# Side-chain changes in an antibody against a PDZ domain

A site that mixes exposed strand backbone, nonpolar side chains and polar loops poses a chemical problem: a binder must cover the oily surface without leaving buried polar groups short of hydrogen bonds. Here the site lies on the PDZ domain of the probable periplasmic DegP-like serine endoprotease from Buchnera aphidicola subsp. Schizaphis graminum, and the binder is an antibody Fv.

Target: KNSVSLGDIYTGIEGADLSDCSLNGQKGVKIENIKLNTQASKIGFKKDDIIVEVNQKVINNLNDLKNILDSKPNILVFSVKRG

Starting design: VH: QVQLVQSGAEVKKPGASVKVSCKASGYTFTDHSINWVRQAPGQGLEWMGWINPEQDVANYAQKVQGRVTMTADTSTSTAYMDLRSLRSDDTAVYYCARFDFYYDETQPSVWGQGTTVTVSS VL: DIVMTQTPLSLSVTPGQPASISCKSSQSQEYIVVGDPLYWYLQKPGQPPQLLIYKASNRASGVPDRFSGSGSGTDFTLKISRVEAEDVGIYYCMQLGPKQHTFGQGTKVEIK

In silico complex, binder last:
Amino acid sequence: KNSVSLGDIYTGIEGADLSDCSLNGQKGVKIENIKLNTQASKIGFKKDDIIVEVNQKVINNLNDLKNILDSKPNILVFSVKRG
Amino acid sequence: QVQLVQSGAEVKKPGASVKVSCKASGYTFTDHSINWVRQAPGQGLEWMGWINPEQDVANYAQKVQGRVTMTADTSTSTAYMDLRSLRSDDTAVYYCARFDFYYDETQPSVWGQGTTVTVSS
Amino acid sequence: DIVMTQTPLSLSVTPGQPASISCKSSQSQEYIVVGDPLYWYLQKPGQPPQLLIYKASNRASGVPDRFSGSGSGTDFTLKISRVEAEDVGIYYCMQLGPKQHTFGQGTKVEIK
Repeated sequence: KNSVSLGDIYTGIEGADLSDCSLNGQKGVKIENIKLNTQASKIGFKKDDIIVEVNQKVINNLNDLKNILDSKPNILVFSVKRG
Repeated sequence: QVQLVQSGAEVKKPGASVKVSCKASGYTFTDHSINWVRQAPGQGLEWMGWINPEQDVANYAQKVQGRVTMTADTSTSTAYMDLRSLRSDDTAVYYCARFDFYYDETQPSVWGQGTTVTVSS
Repeated sequence: DIVMTQTPLSLSVTPGQPASISCKSSQSQEYIVVGDPLYWYLQKPGQPPQLLIYKASNRASGVPDRFSGSGSGTDFTLKISRVEAEDVGIYYCMQLGPKQHTFGQGTKVEIK
């Protein structure tokens, strides 16, 4: 399964491996792994979280997430599905 | 100059529907979501939902889920809030607002003038 | 859901004296934030709300420097160094959430 490090997409946040997700009709970006003592873990991401929206924009895949992060917002508000 | 101009006041009976419009100007309409916030007489502000006109995706407050539809017409740069099955406690001023707090914008929060909706028998 | 709690709910201030309003947010495990998504609004009688402070501490364009915001995480404060008659109204904090935005209950500021 191909995954991408969050730090490679957005250098201000590191410590999570991400992949495209399409499960039971739910599209998004899945947190495949979280490295302890990283910014990703400190802000509250957990393994198997699915990122579904960022800054009021729907996230269906990694490209959607990258497009938002490339605009370099000062505030990031992630909506995740957990469990 | 960013502006949001709303439709006029409405008087409705319980059980009816109301559709409030919000015409945007002074920016690229699809670049920002439109939020709807209402305020009952003497009460605080209550967020109702938002519409993302780029993706045509809406998200609603739990309290109005099932009774509200928010849409956007990109050809006219107009957002709409349609609230159905009206009750007397839906009497409020309804605001549309462009919230963009994610970047250092000169106008990160712009509000319409408000639309008074009165629901009475 | 995020709950925003403002204190006090009402404040009566002698002109020229300072005022301070507190805003505290709850936390949610389905909501991950980078930055301080906390905003202060003033609603003057008969008007729509107007933005005073964005991202916890930044004054909006045209807002006098007697207004300042501070805080981080879950605890935030709006201060008015010298209250003037034009500052009368209801002050709201608002926090951006994952799907919902949440307003505090409001703090009514009056001149005594």

All structures and effects on binding are computed, not measured. H: and L: mark the antibody's heavy and light chains, target residues have no prefix, and numbering runs sequentially along each chain. Each mutant is built on and compared with the reference, the best design so far.

## Mutant 1

Glutamate stands in place of H:Gln55 and aspartate in place of H:Tyr102. The CDR-H2 glutamine touches Lys57 and Val58, hydrogen-bonding to the latter's backbone. The CDR-H3 tyrosine lies against Asn55 and Ile75 and pairs its backbone with Asn74.

Predicted affinity decreases sharply. No reliable pose emerges, and the two changes cannot be judged separately.

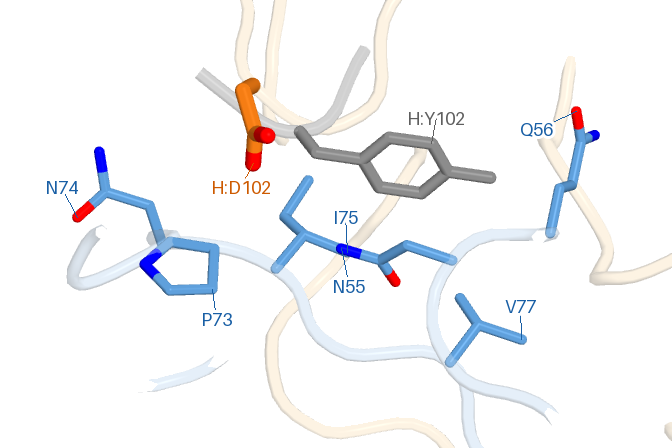
Aspartate in place of H:Tyr102 near Asn55, Asn74 and Ile75, with the old side chain gray, the new one orange and target residues blue. Here and below, any dashes link polar atoms that lie close in one sampled model; a bond that most other predictions lack is treated as absent in the text.

## Mutant 2

Glutamine goes in place of L:Gly35, a CDR-L1 residue that grazes Asn74 and Ile75.

The mutant is predicted to bind more loosely. Its pose is uncertain, but the loop may need glycine's small size or backbone freedom.

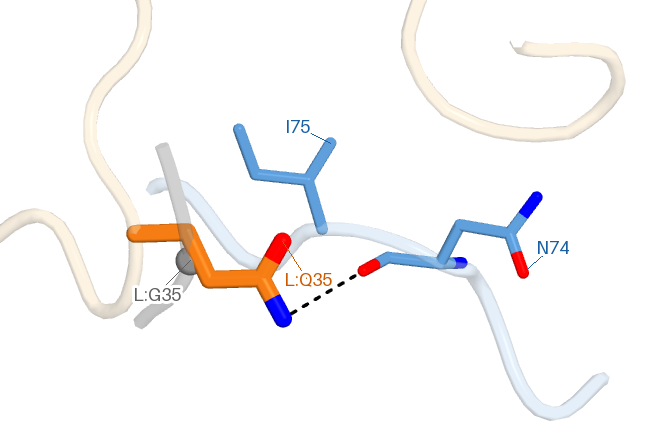
Glutamine in place of L:Gly35, beside Asn74 and Ile75.

## Mutant 3

CDR-L1 takes leucine in place of L:Ile32 and isoleucine in place of L:Val34. L:Ile32 sits among Ile43, Gly44, Phe45 and Phe78, while L:Val34 touches Ile13 and Leu76. Their backbones pair with the target strand at Phe78 and Leu76, respectively.

Modelled binding gets worse. Both backbone pairings survive, L:Ile34 adds Ile43 and Phe78, and L:Val33 reaches Val77, but L:Leu32 loses its packing with Ile43 and Phe78. Leucine's shape may fit less well, although its effect is not isolated.

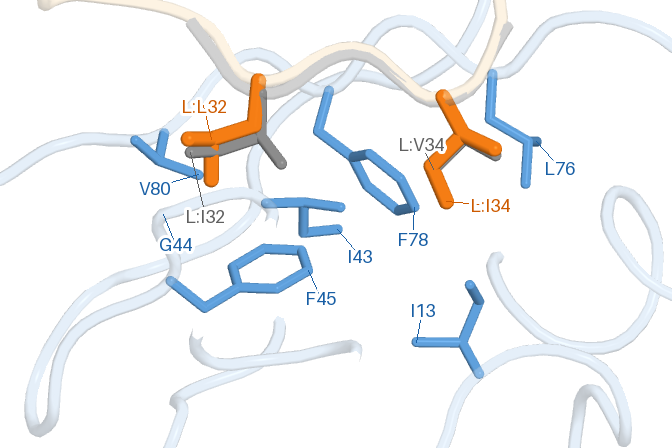
Leucine in place of L:Ile32 and isoleucine in place of L:Val34, near Ile43, Leu76 and Phe78.

## Mutant 4

Phenylalanine appears in place of H:Val57, which rests against Val58 from CDR-H2.

Should this change be adopted, the target is expected to be held about equally tightly, so the reference stays. The ring adds Glu53, and H:Tyr102 reaches Gln56, but packing against these polar residues apparently earns little.

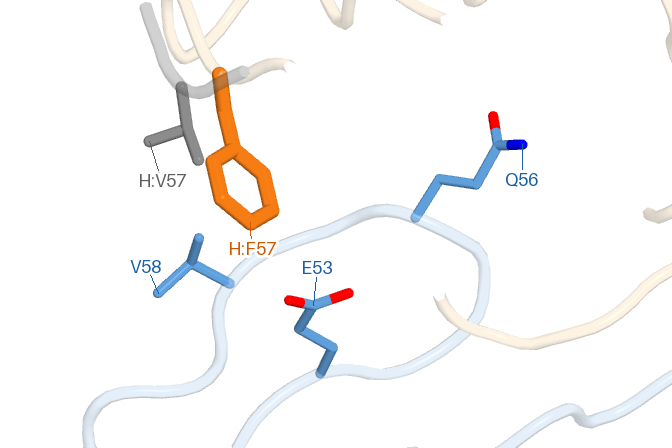
Phenylalanine in place of H:Val57, near Glu53 and Val58.

## Mutant 5

Isoleucine stands in place of H:Gln55, the neighbor of Lys57 that hydrogen-bonds to the Val58 backbone.

The computed complex is likely looser than the reference. Isoleucine's side chain cannot make that bond, a plausible cost, though no dependable pose confirms it.

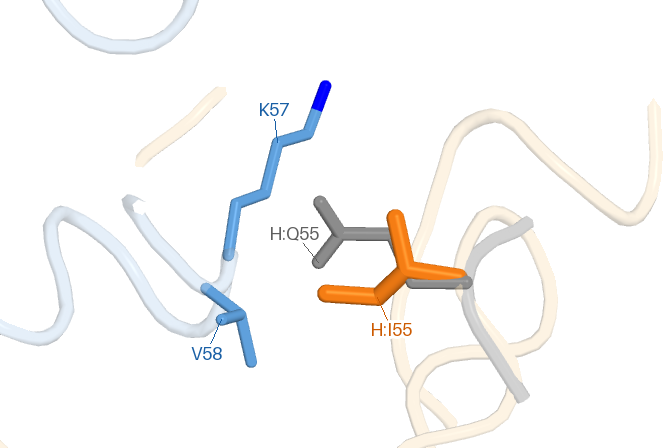
Isoleucine in place of H:Gln55, laid onto the reference pose near Lys57 and Val58.

## Mutant 6

This mutant has phenylalanine in place of H:Tyr102, which contacts Asn55, Asn74 and Ile75, and glycine in place of L:Asp36, which brushes Ile75 from CDR-L1.

Predicted affinity falls steeply, and the pose is unresolved. The missing hydroxyl or a floppier CDR-L1 could be responsible.

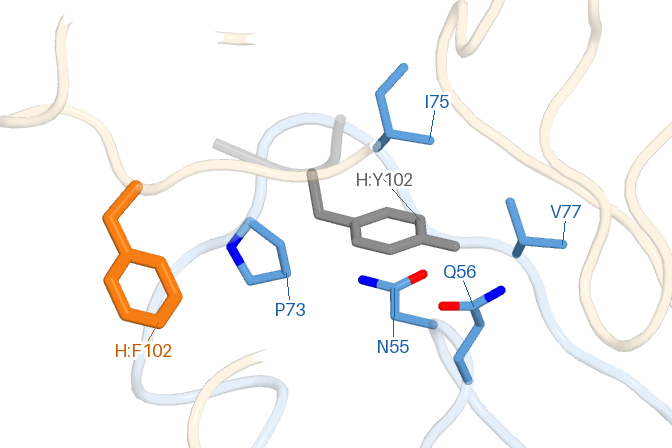
Phenylalanine in place of H:Tyr102, laid onto the reference pose near Asn55 and Ile75.

## Mutant 7

Aspartate in place of H:Tyr102 now accompanies valine in place of L:Tyr31. The heavy-chain tyrosine contacts Asn55, Asn74 and Ile75; the CDR-L1 tyrosine skims Val77, Phe78 and Val80.

Once both are adopted, the antibody is predicted to bind more tightly, and it becomes the reference. H:Asp102 touches Pro73, L:Val31 remains peripheral, and H:Phe101 settles against Asn55, Gln56 and Val77. H:Tyr103 loses packing with Ser71 and Pro73, and H:Asp104 its bond to Asn74. CDR-H3 seems to rearrange favorably, but the same aspartate appears in mutant 1, so the accompanying change matters.

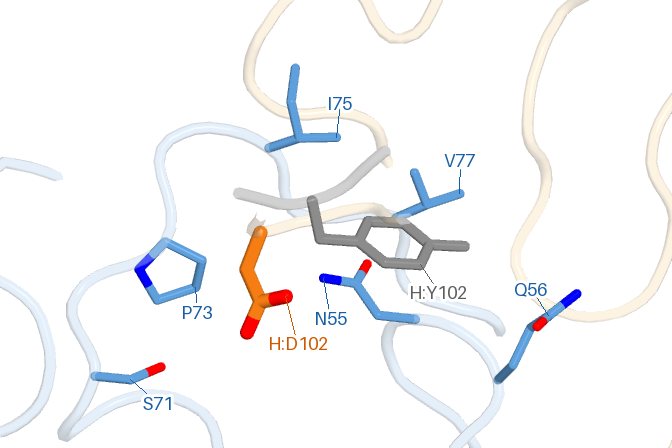
Aspartate in place of H:Tyr102, near Asn55, Pro73 and Ile75.

## Mutant 8

Leucine goes in place of H:Phe101, which covers Asn55, Gln56 and Val77, and asparagine in place of L:Gly35, at the edge of Asn74 and Ile75.

Computed binding gets much worse, with no trustworthy pose. Losing the broad ring, restricting the glycine's backbone, or both may explain it.

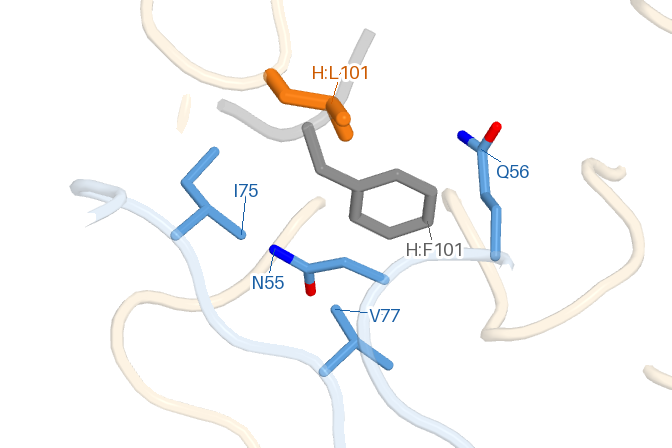
Leucine in place of H:Phe101, near Asn55, Gln56 and Val77.

## Mutant 9

Phenylalanine stands in place of H:Asn52, which hydrogen-bonds from CDR-H2 to the Gln56 backbone, and aspartate in place of L:Glu30, whose CDR-L1 backbone pairs with Val80.

With these changes, the target is expected to be held more tightly, and both carry forward. H:Phe52 lies against Lys57 and L:Asp30 keeps the backbone pairing, while H:Gln55 and H:Val57 lose their packing with Val58. The ring may profit from lysine's hydrocarbon stem, but neither change is tested alone.

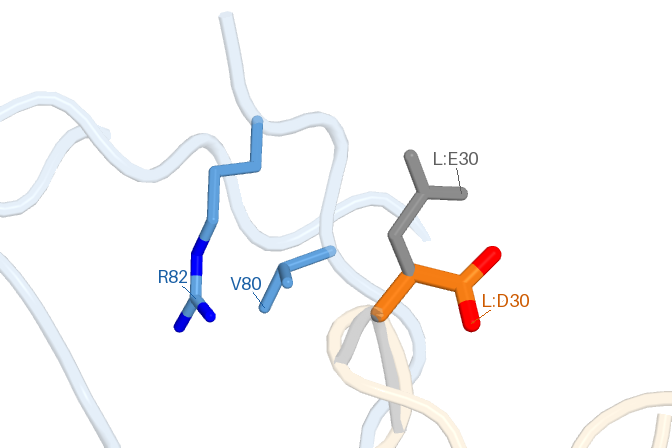
Aspartate in place of L:Glu30, near Val80 and Arg82.

## Mutant 10

Asparagine appears in place of H:Ser33, a CDR-H1 hydrogen-bond partner of Gln56.

The modelled complex is likely far looser than the reference. Asparagine still bonds to Gln56, but a backbone bond between L:Pro98 and Gln56 disappears. The larger side chain may unsettle a crowded polar cluster.

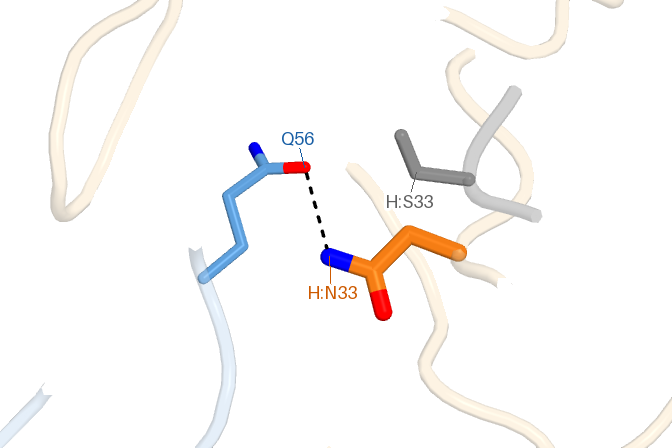
Asparagine in place of H:Ser33, beside Gln56.

## Mutant 11

Methionine goes in place of L:Asp30, the backbone partner of Val80, and glutamine in place of L:His101, which touches and hydrogen-bonds to Gln56 from CDR-L3.

Predicted affinity decreases greatly. Without a credible pose, contacts cannot explain the loss or assign it to either change.

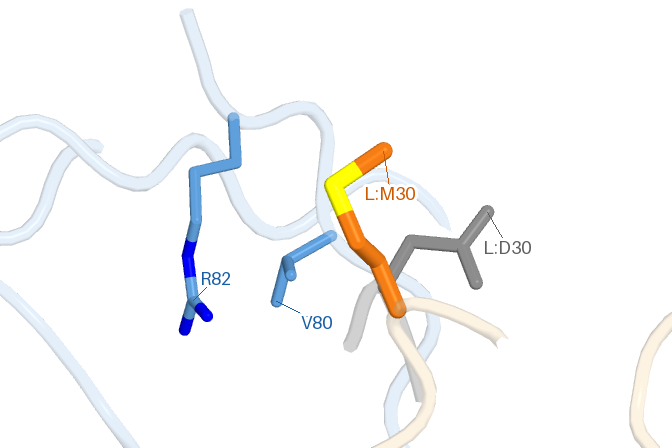
Methionine in place of L:Asp30, near Val80 and Arg82.

## Mutant 12

Asparagine stands in place of L:His101, whose ring leans on Gln56 and which hydrogen-bonds to it.

The mutant is predicted to bind more tightly and becomes the reference. Asparagine keeps the bond, the L:Gly97 backbone adds another to Gln56, L:Ile32 reaches Val80, and L:Val33 meets Val77. H:Ser33 releases Gln56, and L:Val34 leaves Ile13. A compact amide probably lets the light chain sit more snugly.

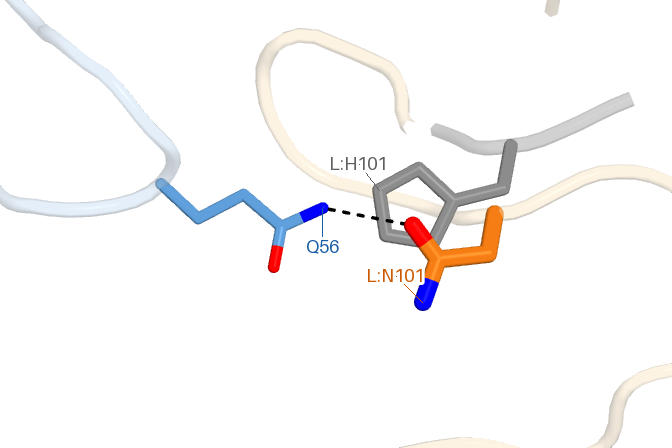
Asparagine in place of L:His101, beside Gln56.

## Mutant 13

This mutant has serine in place of L:Asp30, which touches and pairs with Val80, and isoleucine in place of L:Val31, which skims Val77 and Phe78.

Modelled binding stays about where it was, and the reference is unchanged. Both positions keep their contacts, and L:Val34 regains Ile13. The tolerance may arise because one position bonds through its backbone and the other is peripheral.

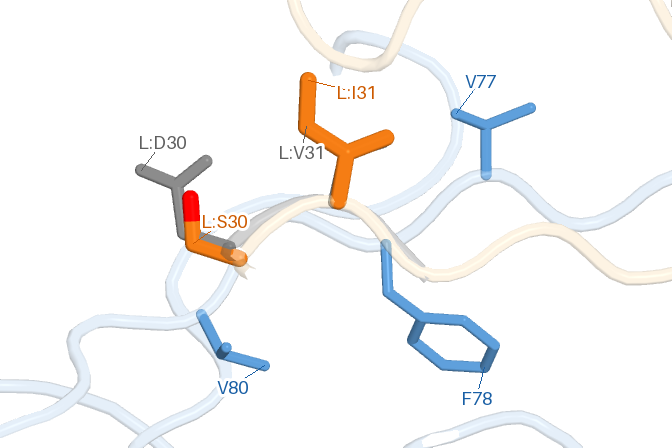
Serine in place of L:Asp30 and isoleucine in place of L:Val31, near Val77, Phe78 and Val80.

## Mutant 14

Asparagine goes in place of L:Asp30 and isoleucine in place of L:Val34. The old residues touch and pair backbones with Val80 and Leu76, respectively.

The target is expected to be held about as tightly, and neither change is kept. Both pairings persist and L:Ile34 adds Ile13, Ile43 and Phe78, but L:Asn30 loses packing with Val80 and L:Lys55 its bond to Asn74. Gains and losses may cancel.

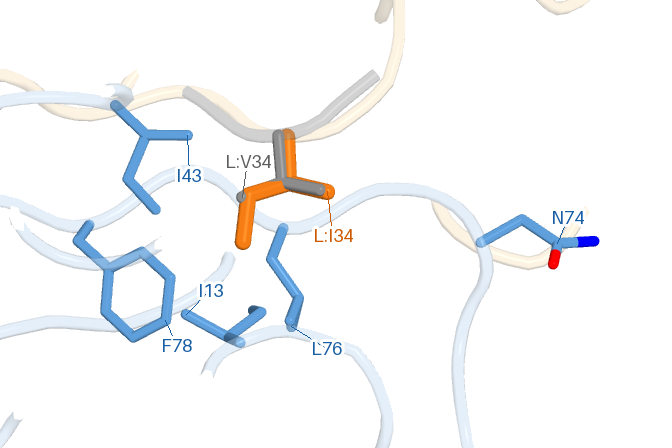
Isoleucine in place of L:Val34, near Ile13, Ile43, Leu76 and Phe78.

## Mutant 15

Arginine appears in place of L:Gly35, which makes only glancing contact with Asn74 and Ile75.

The computed complex is likely much looser than the reference. Arginine touches Asn74 and bonds to its backbone, and L:Val34 regains Ile13, so the contacts do not explain the loss. As in mutants 2 and 8, a side chain here may strain the loop.

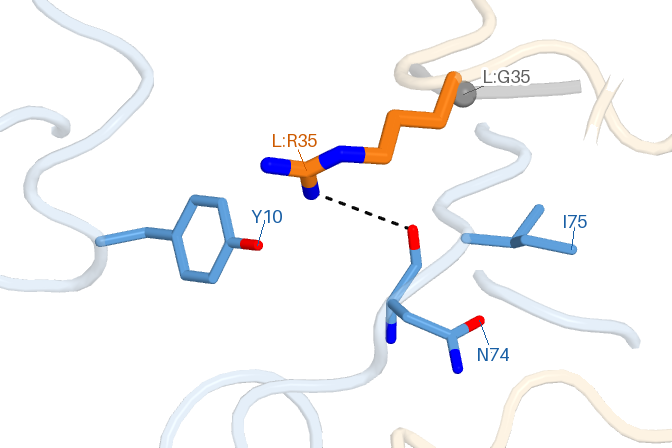
Arginine in place of L:Gly35, near Tyr10, Asn74 and Ile75.

## Mutant 16

Threonine stands in place of H:Phe101, which spans Asn55, Gln56, Ile75 and Val77, and tyrosine in place of L:Lys55, which bonds to Asn74 and touches Ile75 from CDR-L2.

Predicted affinity decreases sharply. Threonine retains only Asn55, tyrosine touches Asn74 and Ile75 without the hydrogen bond, and L:Val33 leaves Val77. Lost nonpolar coverage and the missing bond may both contribute.

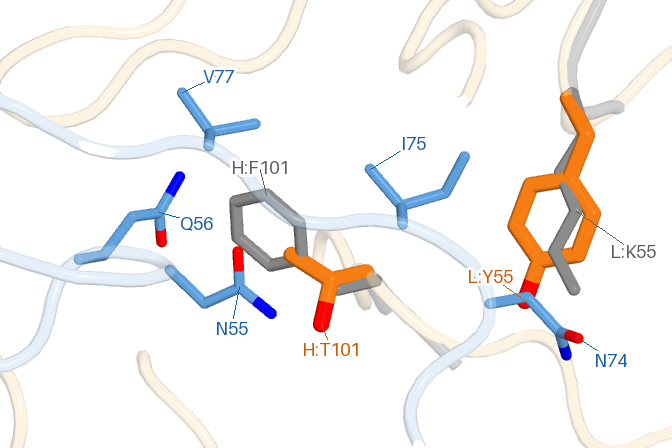
Threonine in place of H:Phe101 and tyrosine in place of L:Lys55, near Asn55, Asn74, Ile75 and Val77.

## What the predictions favor

The best design is mutant 12, predicted to bind far better than the start. It carries H:Phe52, H:Asp102, L:Asp30, L:Val31 and L:Asn101.

Final design: VH: QVQLVQSGAEVKKPGASVKVSCKASGYTFTDHSINWVRQAPGQGLEWMGWIFPEQDVANYAQKVQGRVTMTADTSTSTAYMDLRSLRSDDTAVYYCARFDFDYDETQPSVWGQGTTVTVSS VL: DIVMTQTPLSLSVTPGQPASISCKSSQSQDVIVVGDPLYWYLQKPGQPPQLLIYKASNRASGVPDRFSGSGSGTDFTLKISRVEAEDVGIYYCMQLGPKQNTFGQGTKVEIK

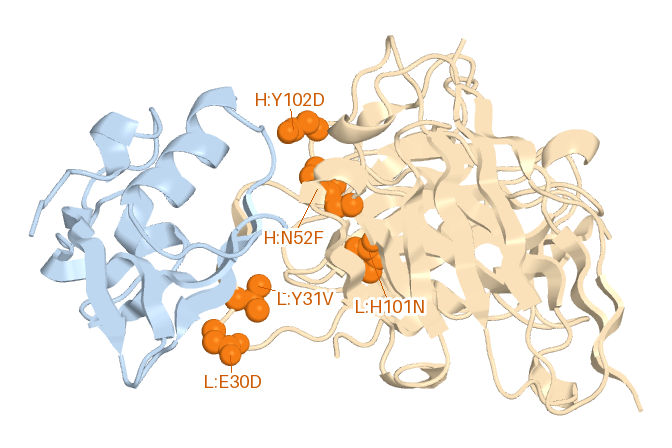
The final complex, with the target pale blue, the antibody pale orange and side chains that differ from the start as orange spheres.

The predictions favor a CDR-L1 that pairs its backbone with Val80, Phe78 and Leu76 through L:30, L:32 and L:34. Beta-branched nonpolar residues suit L:32 and L:34, while short polar ones serve at L:30. Around Gln56, they favor compact polar side chains, serine at H:33 and asparagine at L:101, alongside H:Trp50. An aromatic ring at H:101 covers Ile75 and Val77, L:Lys55 hydrogen-bonds to Asn74, and L:Lys99 forms a salt bridge with Glu53.

They disfavor replacing L:Gly35, enlarging H:Ser33 to asparagine and putting isoleucine at H:55. Shrinking H:Phe101 also looks costly, although it is only tested alongside other changes. Added contacts alone are a poor guide, since several mutants gain them with no improvement in predicted binding.